# Fitting a helical minibinder to a MoaD/ThiS family protein

How does a helix grip a surface where greasy and polar groups sit side by side? On this MoaD/ThiS family protein from a Chloroflexota bacterium, the site combines strands bearing leucine, isoleucine and valine with charged side chains and a partly polar loop. A binder has to cover the hydrocarbon without leaving the polar groups short of partners.

The structures and binding effects described here all come from computed models, not from measurement.

Target sequence: MSVKVKLHPYLRKFAGGESVVEVSGHTVAECLGDLEAKFPGMKQQLLDEQGKLRSFYDICVNLQSSQTDPLSEPVKDGDELLIITVIAGG

Starting minibinder, 71 residues: NRLREVDFSGLSRSEIERAARELIRVIRAEEKEKEEEEVRRALDRLESALKNGDDSGVIRYYYILYNYLFA

The two are predicted to dock like this:
Amino acid sequence: MSVKVKLHPYLRKFAGGESVVEVSGHTVAECLGDLEAKFPGMKQQLLDEQGKLRSFYDICVNLQSSQTDPLSEPVKDGDELLIITVIAGG
Amino acid sequence: NRLREVDFSGLSRSEIERAARELIRVIRAEEKEKEEEEVRRALDRLESALKNGDDSGVIRYYYILYNYLFA
């Protein structure tokens, strides 16, 4: 199973400089678990102390944003995740 | 990079819409939506958010498209 995670430029330094990392998982949360296993510290960058995605990040499956909970979104073989910052104030 | 990423902090609705429409114009001028179906669908979602006055949707799909295509 192969899912590509495209990282925002800010996050690439936490992934050895890689812009795209291949991971496995059936949900976004599982994919982030595999990303963390490959690059320890990545979840600390993305998640708050409660395990929720920090409000200034979004994680999109095939360029589609979840309205409710990005981490619970299903993921299929060949999907692409995009991790971005959302700078909107307030 | 010819298109600068917009920081939406403190922007009015009209400023948000203007930035999103400029991104749409560049994407269409460069025909990026014709190269990948996912880009076309994300562009449709951005346009729908504009039509519906959904500022958070506009901001999210602006950053999705900008970061995917131009970052």

The binder meets the target mainly through helices 2 and 3, with an early loop lying near the target's C-terminal tail. Each trial is compared with the parent sequence, meaning the best design up to that point.

## 1. S9R

S9R is predicted to be advantageous. Ser9, in the binder's early loop, only grazes target Ile87, Ala88 and Gly89, while arginine rests against them. None of these is charged, so the benefit plausibly comes from the reach of the longer side chain. The variant becomes the parent sequence.

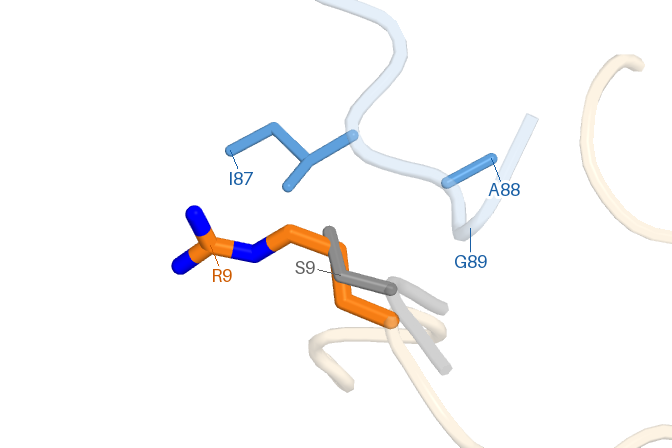
S9R beside target Ile87, Ala88 and Gly89, with the old side chain in gray, the new one in orange and target residues in blue. Throughout, dashed lines are the polar contacts of just the one model drawn; the text counts only contacts that most of the models share.

## 2. R60Y

With R60Y, predicted affinity is much lower. Arg60, on binder helix 3, forms a salt bridge with target Asp58 and lies against Ser65. Tyrosine hydrogen-bonds to both and reaches target Val86, but it is neutral, and binder Arg45 also loses its hydrogen bond to target Gln64. The new contacts seem a poor exchange for the charge pair, and Arg60 stays.

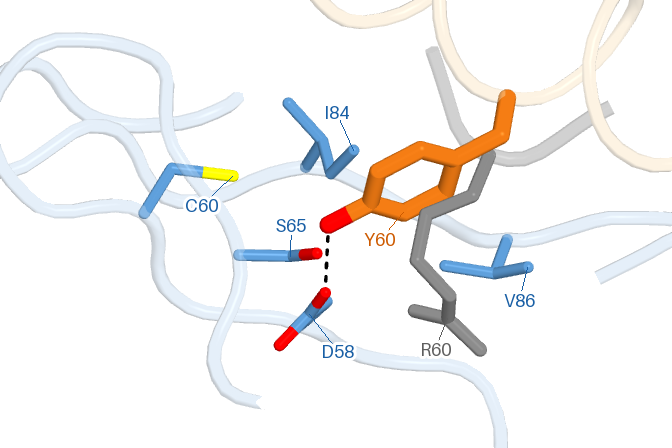
R60Y with target Asp58, Cys60, Ser65, Ile84 and Val86.

## 3. Y68L

Y68L is expected to reduce affinity sharply. Tyr68, late in binder helix 3, touches target Leu63 and hydrogen-bonds through its backbone to target Lys6. Leucine keeps neither interaction and meets target Leu82 instead. The binder shifts, separating its Arg45 from target Gln64 and bringing its Glu38 near target Lys6 but also the like-charged Glu80. The ring may help hold the binder in register, and it is retained.

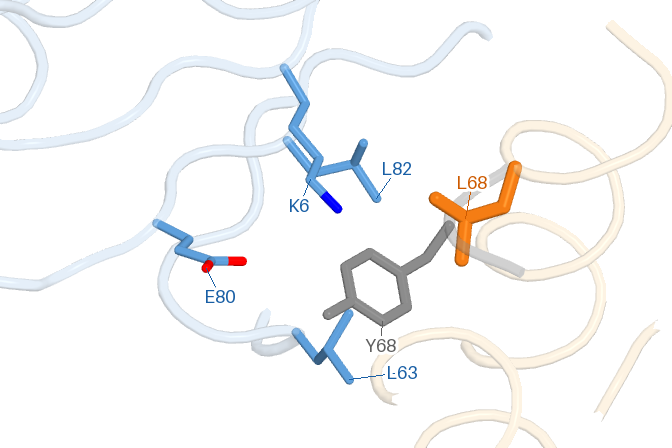
Y68L among target Lys6, Leu63, Glu80 and Leu82.

## 4. F8I

F8I gives a far poorer predicted binder, with no reliable placement on the target. In the parent, binder loop residue Phe8 only brushes target Ile87, Ala88 and Gly89, too little contact to explain the result. The ring might support the binder's own structure. Phe8 is kept.

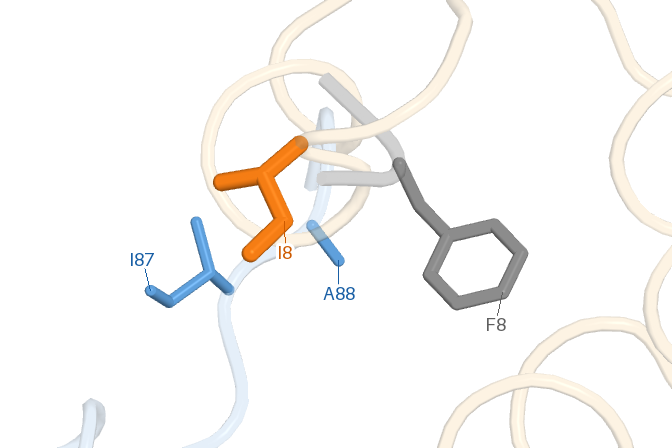
F8I, overlaid on the earlier design's pose, with target Ile87 and Ala88.

## 5. R9Y

R9Y is computed to be strongly unfavorable. Where binder Arg9 lies along target Ile87, Ala88 and Gly89, tyrosine finds no lasting contact, and binder Tyr63 loses its hydrogen bond to the target Ile87 backbone. Size alone is apparently not enough: a flexible chain may follow the tail better than this rigid ring. The parent sequence stands.

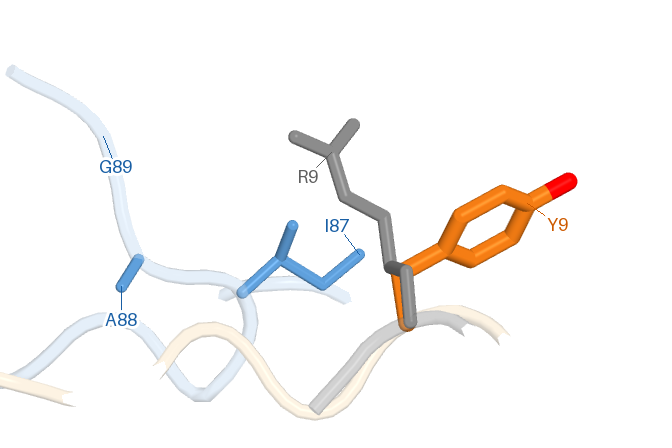
R9Y near target Ile87, Ala88 and Gly89.

## 6. I64M

I64M is predicted to be highly damaging. Ile64, on binder helix 3, sits against target Cys60 and Leu63. Methionine keeps these neighbors and extends to target Gln64 and Ser65, but binder Arg45 lets go of Gln64 and binder Tyr61 loses its hydrogen bond to the Ser65 backbone. The longer chain probably crowds the polar loop, so touching more residues is no advantage. Isoleucine remains.

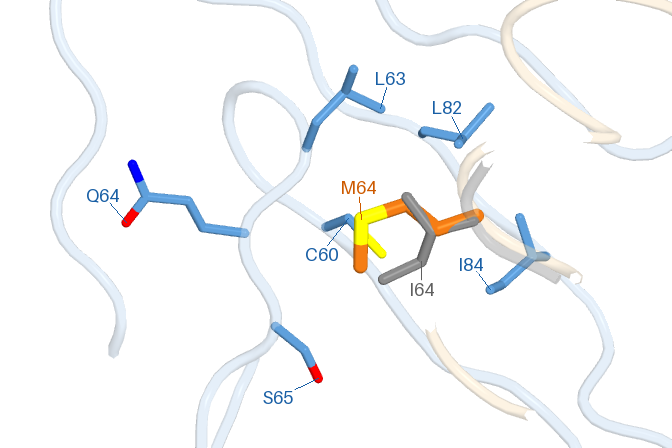
I64M surrounded by target Cys60, Leu63, Gln64, Ser65, Leu82 and Ile84.

## 7. Y63Q

Predicted affinity is higher with Y63Q. Tyr63, on binder helix 3, contacts target Val86 and Ile87 and hydrogen-bonds to the Ile87 backbone. Glutamine keeps only the Val86 contact. Elsewhere, binder Arg60 trades target Ser65 for Val86, Tyr61 gains target Gln64 and Tyr68 gains target Leu82, while contacts with target Ala88 fall away. The slimmer side chain may let the helix settle against the strands. The mutation is carried forward.

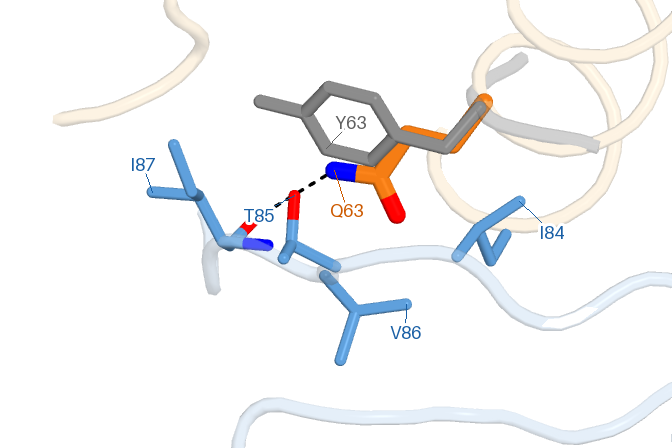
Y63Q next to target Ile84, Thr85, Val86 and Ile87.

## 8. K32Y, E38N, R45Q and N67Q

Together, K32Y, E38N, R45Q and N67Q are expected to enhance affinity. On binder helix 2, Asn38 keeps glutamate's contacts with target Asn62 and Leu63 and adds a hydrogen bond to Asn62. Gln45 preserves arginine's hydrogen bond to target Gln64, though with less packing.

On binder helix 3, Gln67 still touches target Ile84 and, being longer than asparagine, reaches the Thr85 backbone for a hydrogen bond. Binder loop position 32 has no consistent contact before or after. Amides can both donate and accept hydrogen bonds, which plausibly suits these neutral partners, but no single mutation can take the credit. All four enter the parent sequence.

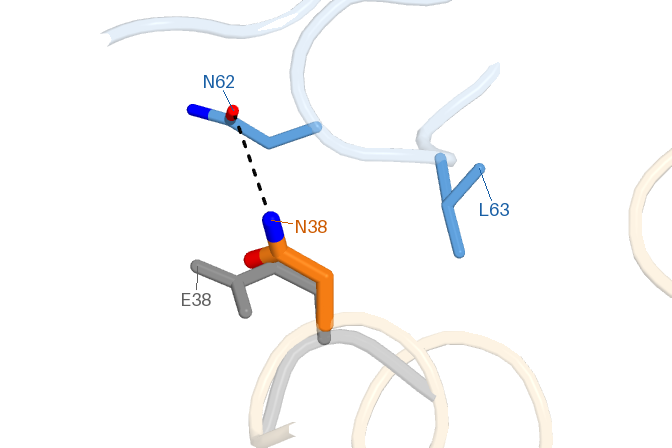
E38N with target Asn62 and Leu63.

## 9. A42S

A42S is predicted to be tolerated, with little change either way. Ala42, on binder helix 2, touches target Leu63, and serine adds a hydrogen bond to that residue's backbone. The bond may merely repay the cost of taking a hydroxyl out of water. The parent keeps alanine.

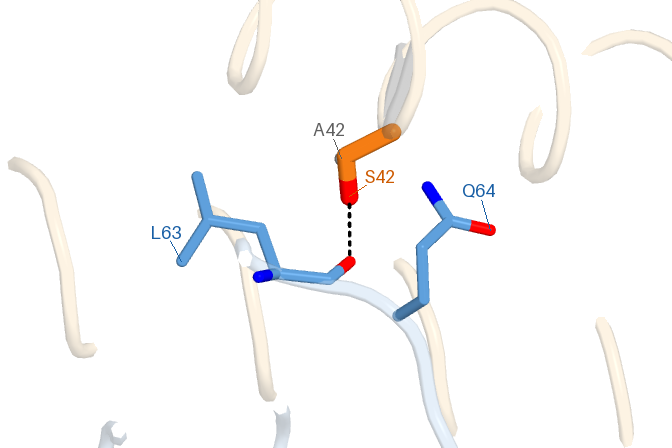
A42S beside target Leu63 and Gln64.

## 10. Y68M

Y68M makes a poorer predicted binder. Binder Tyr68 now lies against target Lys6, Leu63 and Leu82. Methionine retains both leucines and the backbone hydrogen bond to Lys6, but no longer packs against the lysine. As with leucine earlier, an aliphatic side chain seems unable to cover this patch as the broad ring does. Tyr68 stays.

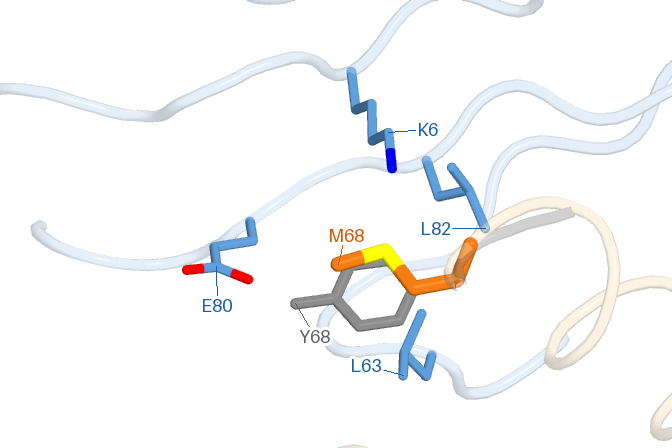
Y68M among target Lys6, Leu63, Glu80 and Leu82.

## 11. D7I, R9W, Q45V and R60V

The combination of D7I, R9W, Q45V and R60V is computed to be unfavorable. In the binder's loop, position 7 stays clear of the target, while Trp9 presses on target Ile87, which Arg9 now only skims. The valines, however, give up binder Gln45's hydrogen bond to target Gln64 and Arg60's salt bridge to target Asp58. These polar losses probably outweigh the added packing, though the effects cannot be separated. None is adopted.

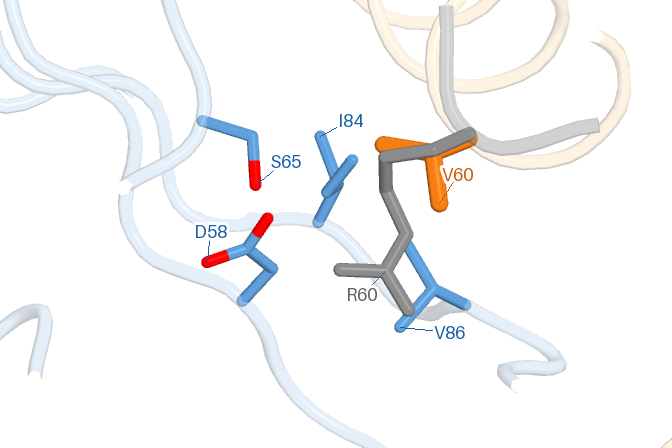
R60V with target Asp58, Ser65, Ile84 and Val86.

## 12. R41K

R41K leaves predicted affinity essentially unchanged. On binder helix 2, arginine and lysine alike only brush target Gln64. Binder Arg60 gains a hydrogen bond to the target Gly90 backbone, and binder Ala42 slips off target Leu63. A swap that preserves charge at the rim seems to matter little, and the parent is kept.

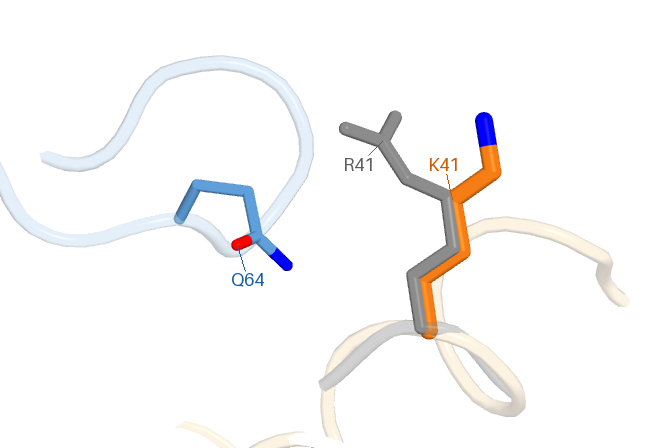
R41K near target Gln64.

## 13. F8S

F8S is expected to reduce affinity. Binder Phe8 has no persistent target contact in this parent, and serine just grazes target Gly89 and Gly90. Binder Tyr61 gains contact with target Ser65 while Ala42 loses target Leu63, which explains little. As with isoleucine, the cost may lie in the binder's own structure. Phenylalanine remains.

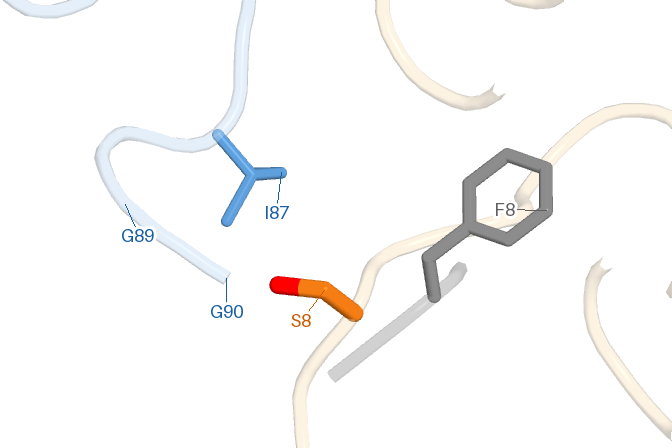
F8S near target Ile87, Gly89 and Gly90.

## 14. D7M, A42M, Q45N and Q67N

Predicted affinity is far lower with D7M, A42M, Q45N and Q67N. Binder Met7 makes slight contact with target Ile87, and Met42 touches target Leu63 as alanine does. The shortened amides both lose their partners: binder Asn45 misses target Gln64, and Asn67 gives up the target Thr85 backbone, meeting Lys6 and Leu82 alongside Ile84. Binder Asn38 also parts from target Asn62. Reach may matter, although the bulkier Met42 could share the blame. The set is dropped.

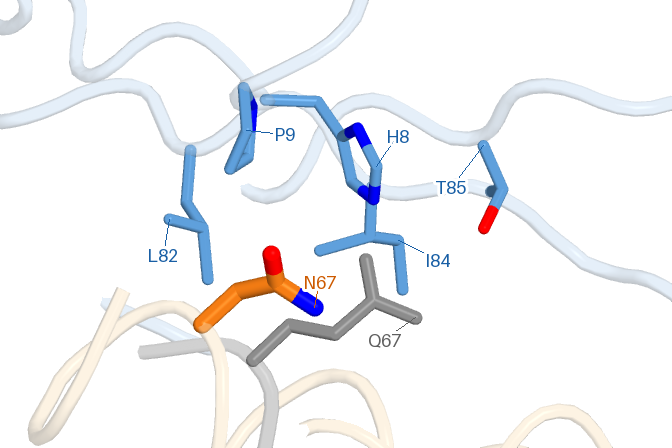
Q67N with target His8, Pro9, Leu82, Ile84 and Thr85.

## 15. R9H, R41E, R60S and Q67V

As a group, R9H, R41E, R60S and Q67V are predicted to be severely damaging. Binder His9 and Glu41 remain marginal contacts, but Ser60 forfeits the salt bridge to target Asp58. Binder Val67 nestles among target His8, Leu82 and Ile84 and bonds to Lys6 through its backbone, while losing the hydrogen bond to Thr85. Binder Asn38's bond to target Asn62 goes too. The lost polar pairings are a likely cause, with no single culprit isolated. The parent is unchanged.

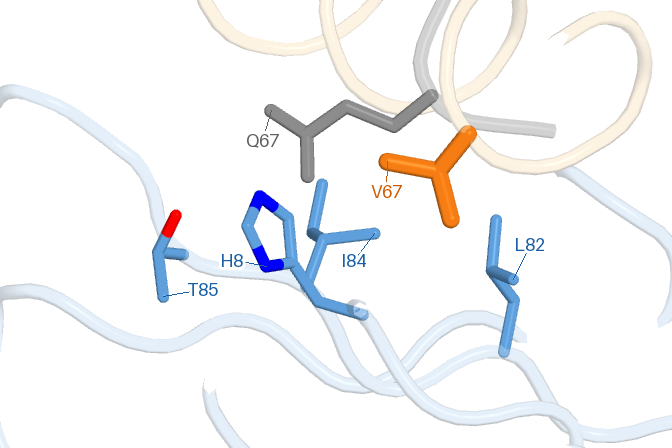
Q67V with target His8, Leu82, Ile84 and Thr85.

## 16. Q45H

Q45H is computed to be roughly neutral. On binder helix 2, histidine preserves glutamine's hydrogen bond to target Gln64, though binder Ala42 loses touch with target Leu63. Polar groups of similar reach appear interchangeable here. Gln45 stays in the parent.

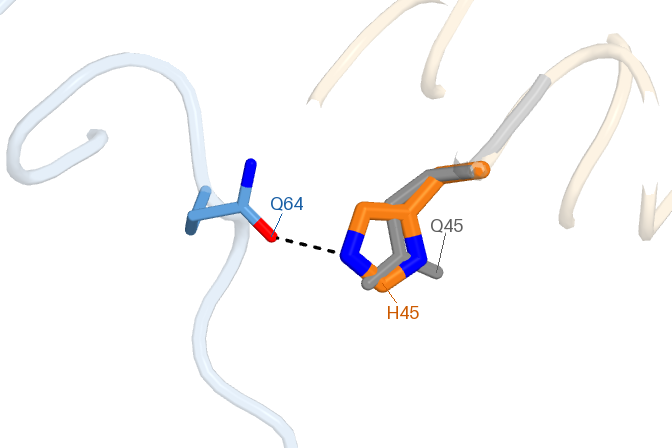
Q45H beside target Gln64.

## 17. R60F

R60F yields a much poorer predicted binder. Binder Arg60 pairs with target Asp58 and touches Val86, whereas phenylalanine lies against Asp58 and Ser65 with nothing to offer the carboxylate. Binder Gln45 also loses its bond to target Gln64, and binder Gln63 leaves target Val86. Covering an acid with a nonpolar ring is probably costly. Arginine is retained.

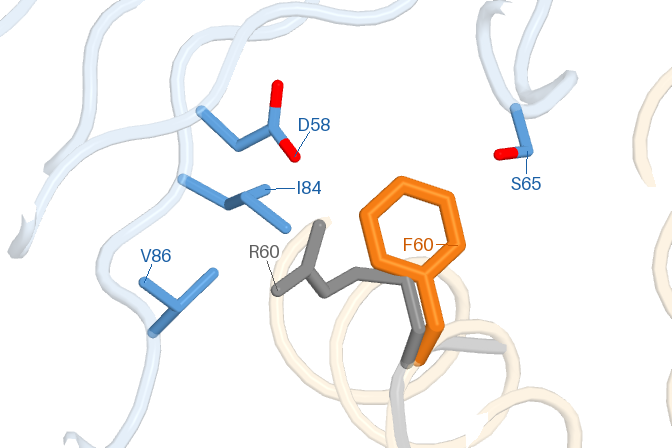
R60F with target Asp58, Ser65, Ile84 and Val86.

## 18. R60Y

In the current parent sequence, R60Y is predicted to be damaging. Binder Tyr60 sits much as phenylalanine does, with the same losses at target Gln64 and Val86, but its hydroxyl can hydrogen-bond to target Asp58. That may explain the milder penalty, yet a neutral donor again seems no substitute for the salt bridge. Arg60 stays.

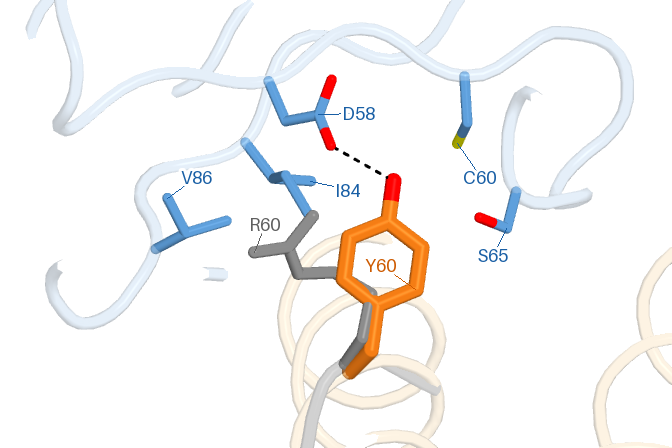
R60Y with target Asp58, Cys60, Ser65, Ile84 and Val86.

## 19. R9E, R41L, A42P and R60A

Combining R9E, R41L, A42P and R60A is expected to reduce affinity greatly. Binder Glu9 only skims target Ala88, Leu41 gains packing against target Gln64, and Pro42 still touches target Leu63. Binder Ala60 loses hold of the target, and Asn38 leaves target Asn62 and Leu63. Proline may distort helix 2, compounding the missing salt bridge, but the contributions are not separated. The set is not kept.

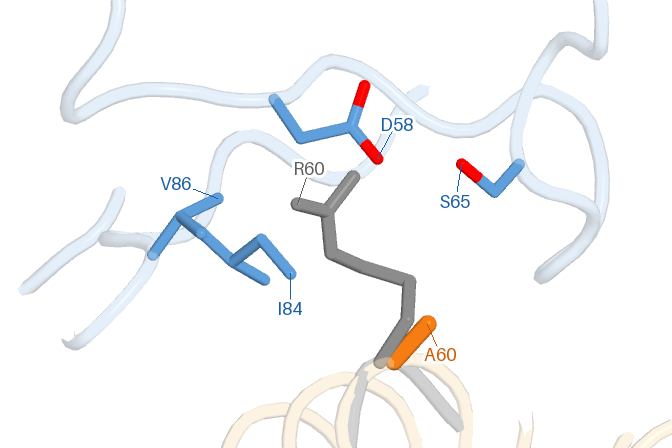
R60A with target Asp58, Ser65, Ile84 and Val86.

## What this target wants

The best design comes from trial 8 and carries S9R, K32Y, E38N, R45Q, Y63Q and N67Q. It is a far better predicted binder than the start, with a confidently modelled interface.

Final sequence: NRLREVDFRGLSRSEIERAARELIRVIRAEEYEKEEENVRRALDQLESALKNGDDSGVIRYYQILYQYLFA

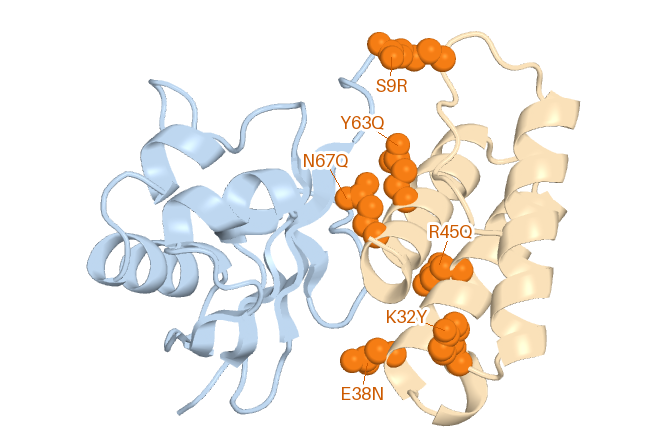
The final complex, with the target in pale blue, the binder in pale orange and side chains that differ from the start as orange spheres.

On binder helix 3, the predictions favor arginine at 60 for target Asp58, compact isoleucine at 64 against target Cys60 and Leu63, and tyrosine at 68 across target Lys6, Leu63 and Leu82. Glutamine is preferred to tyrosine at binder position 63, beside target Val86. Binder Tyr61, never varied, bonds to the target Ser65 backbone.

Around these, the models favor neutral polar side chains with suitable reach: binder Asn38 for target Asn62, glutamine or histidine at 45 for target Gln64, and Gln67 for the target Thr85 backbone. The three amides are supported as part of a group, not individually. Alanine or serine suits binder position 42, and arginine or lysine suits 41. In the binder's loop, Phe8 and Arg9 are favored despite little direct contact in the final model.

The predictions argue against removing the charge at binder position 60, putting methionine at 64, or replacing the rings at 8 and 68. More tentatively, they disfavor shortened amides at 45 and 67, and proline in helix 2. Extra packing is not expected to help when it costs the neighboring polar pairings.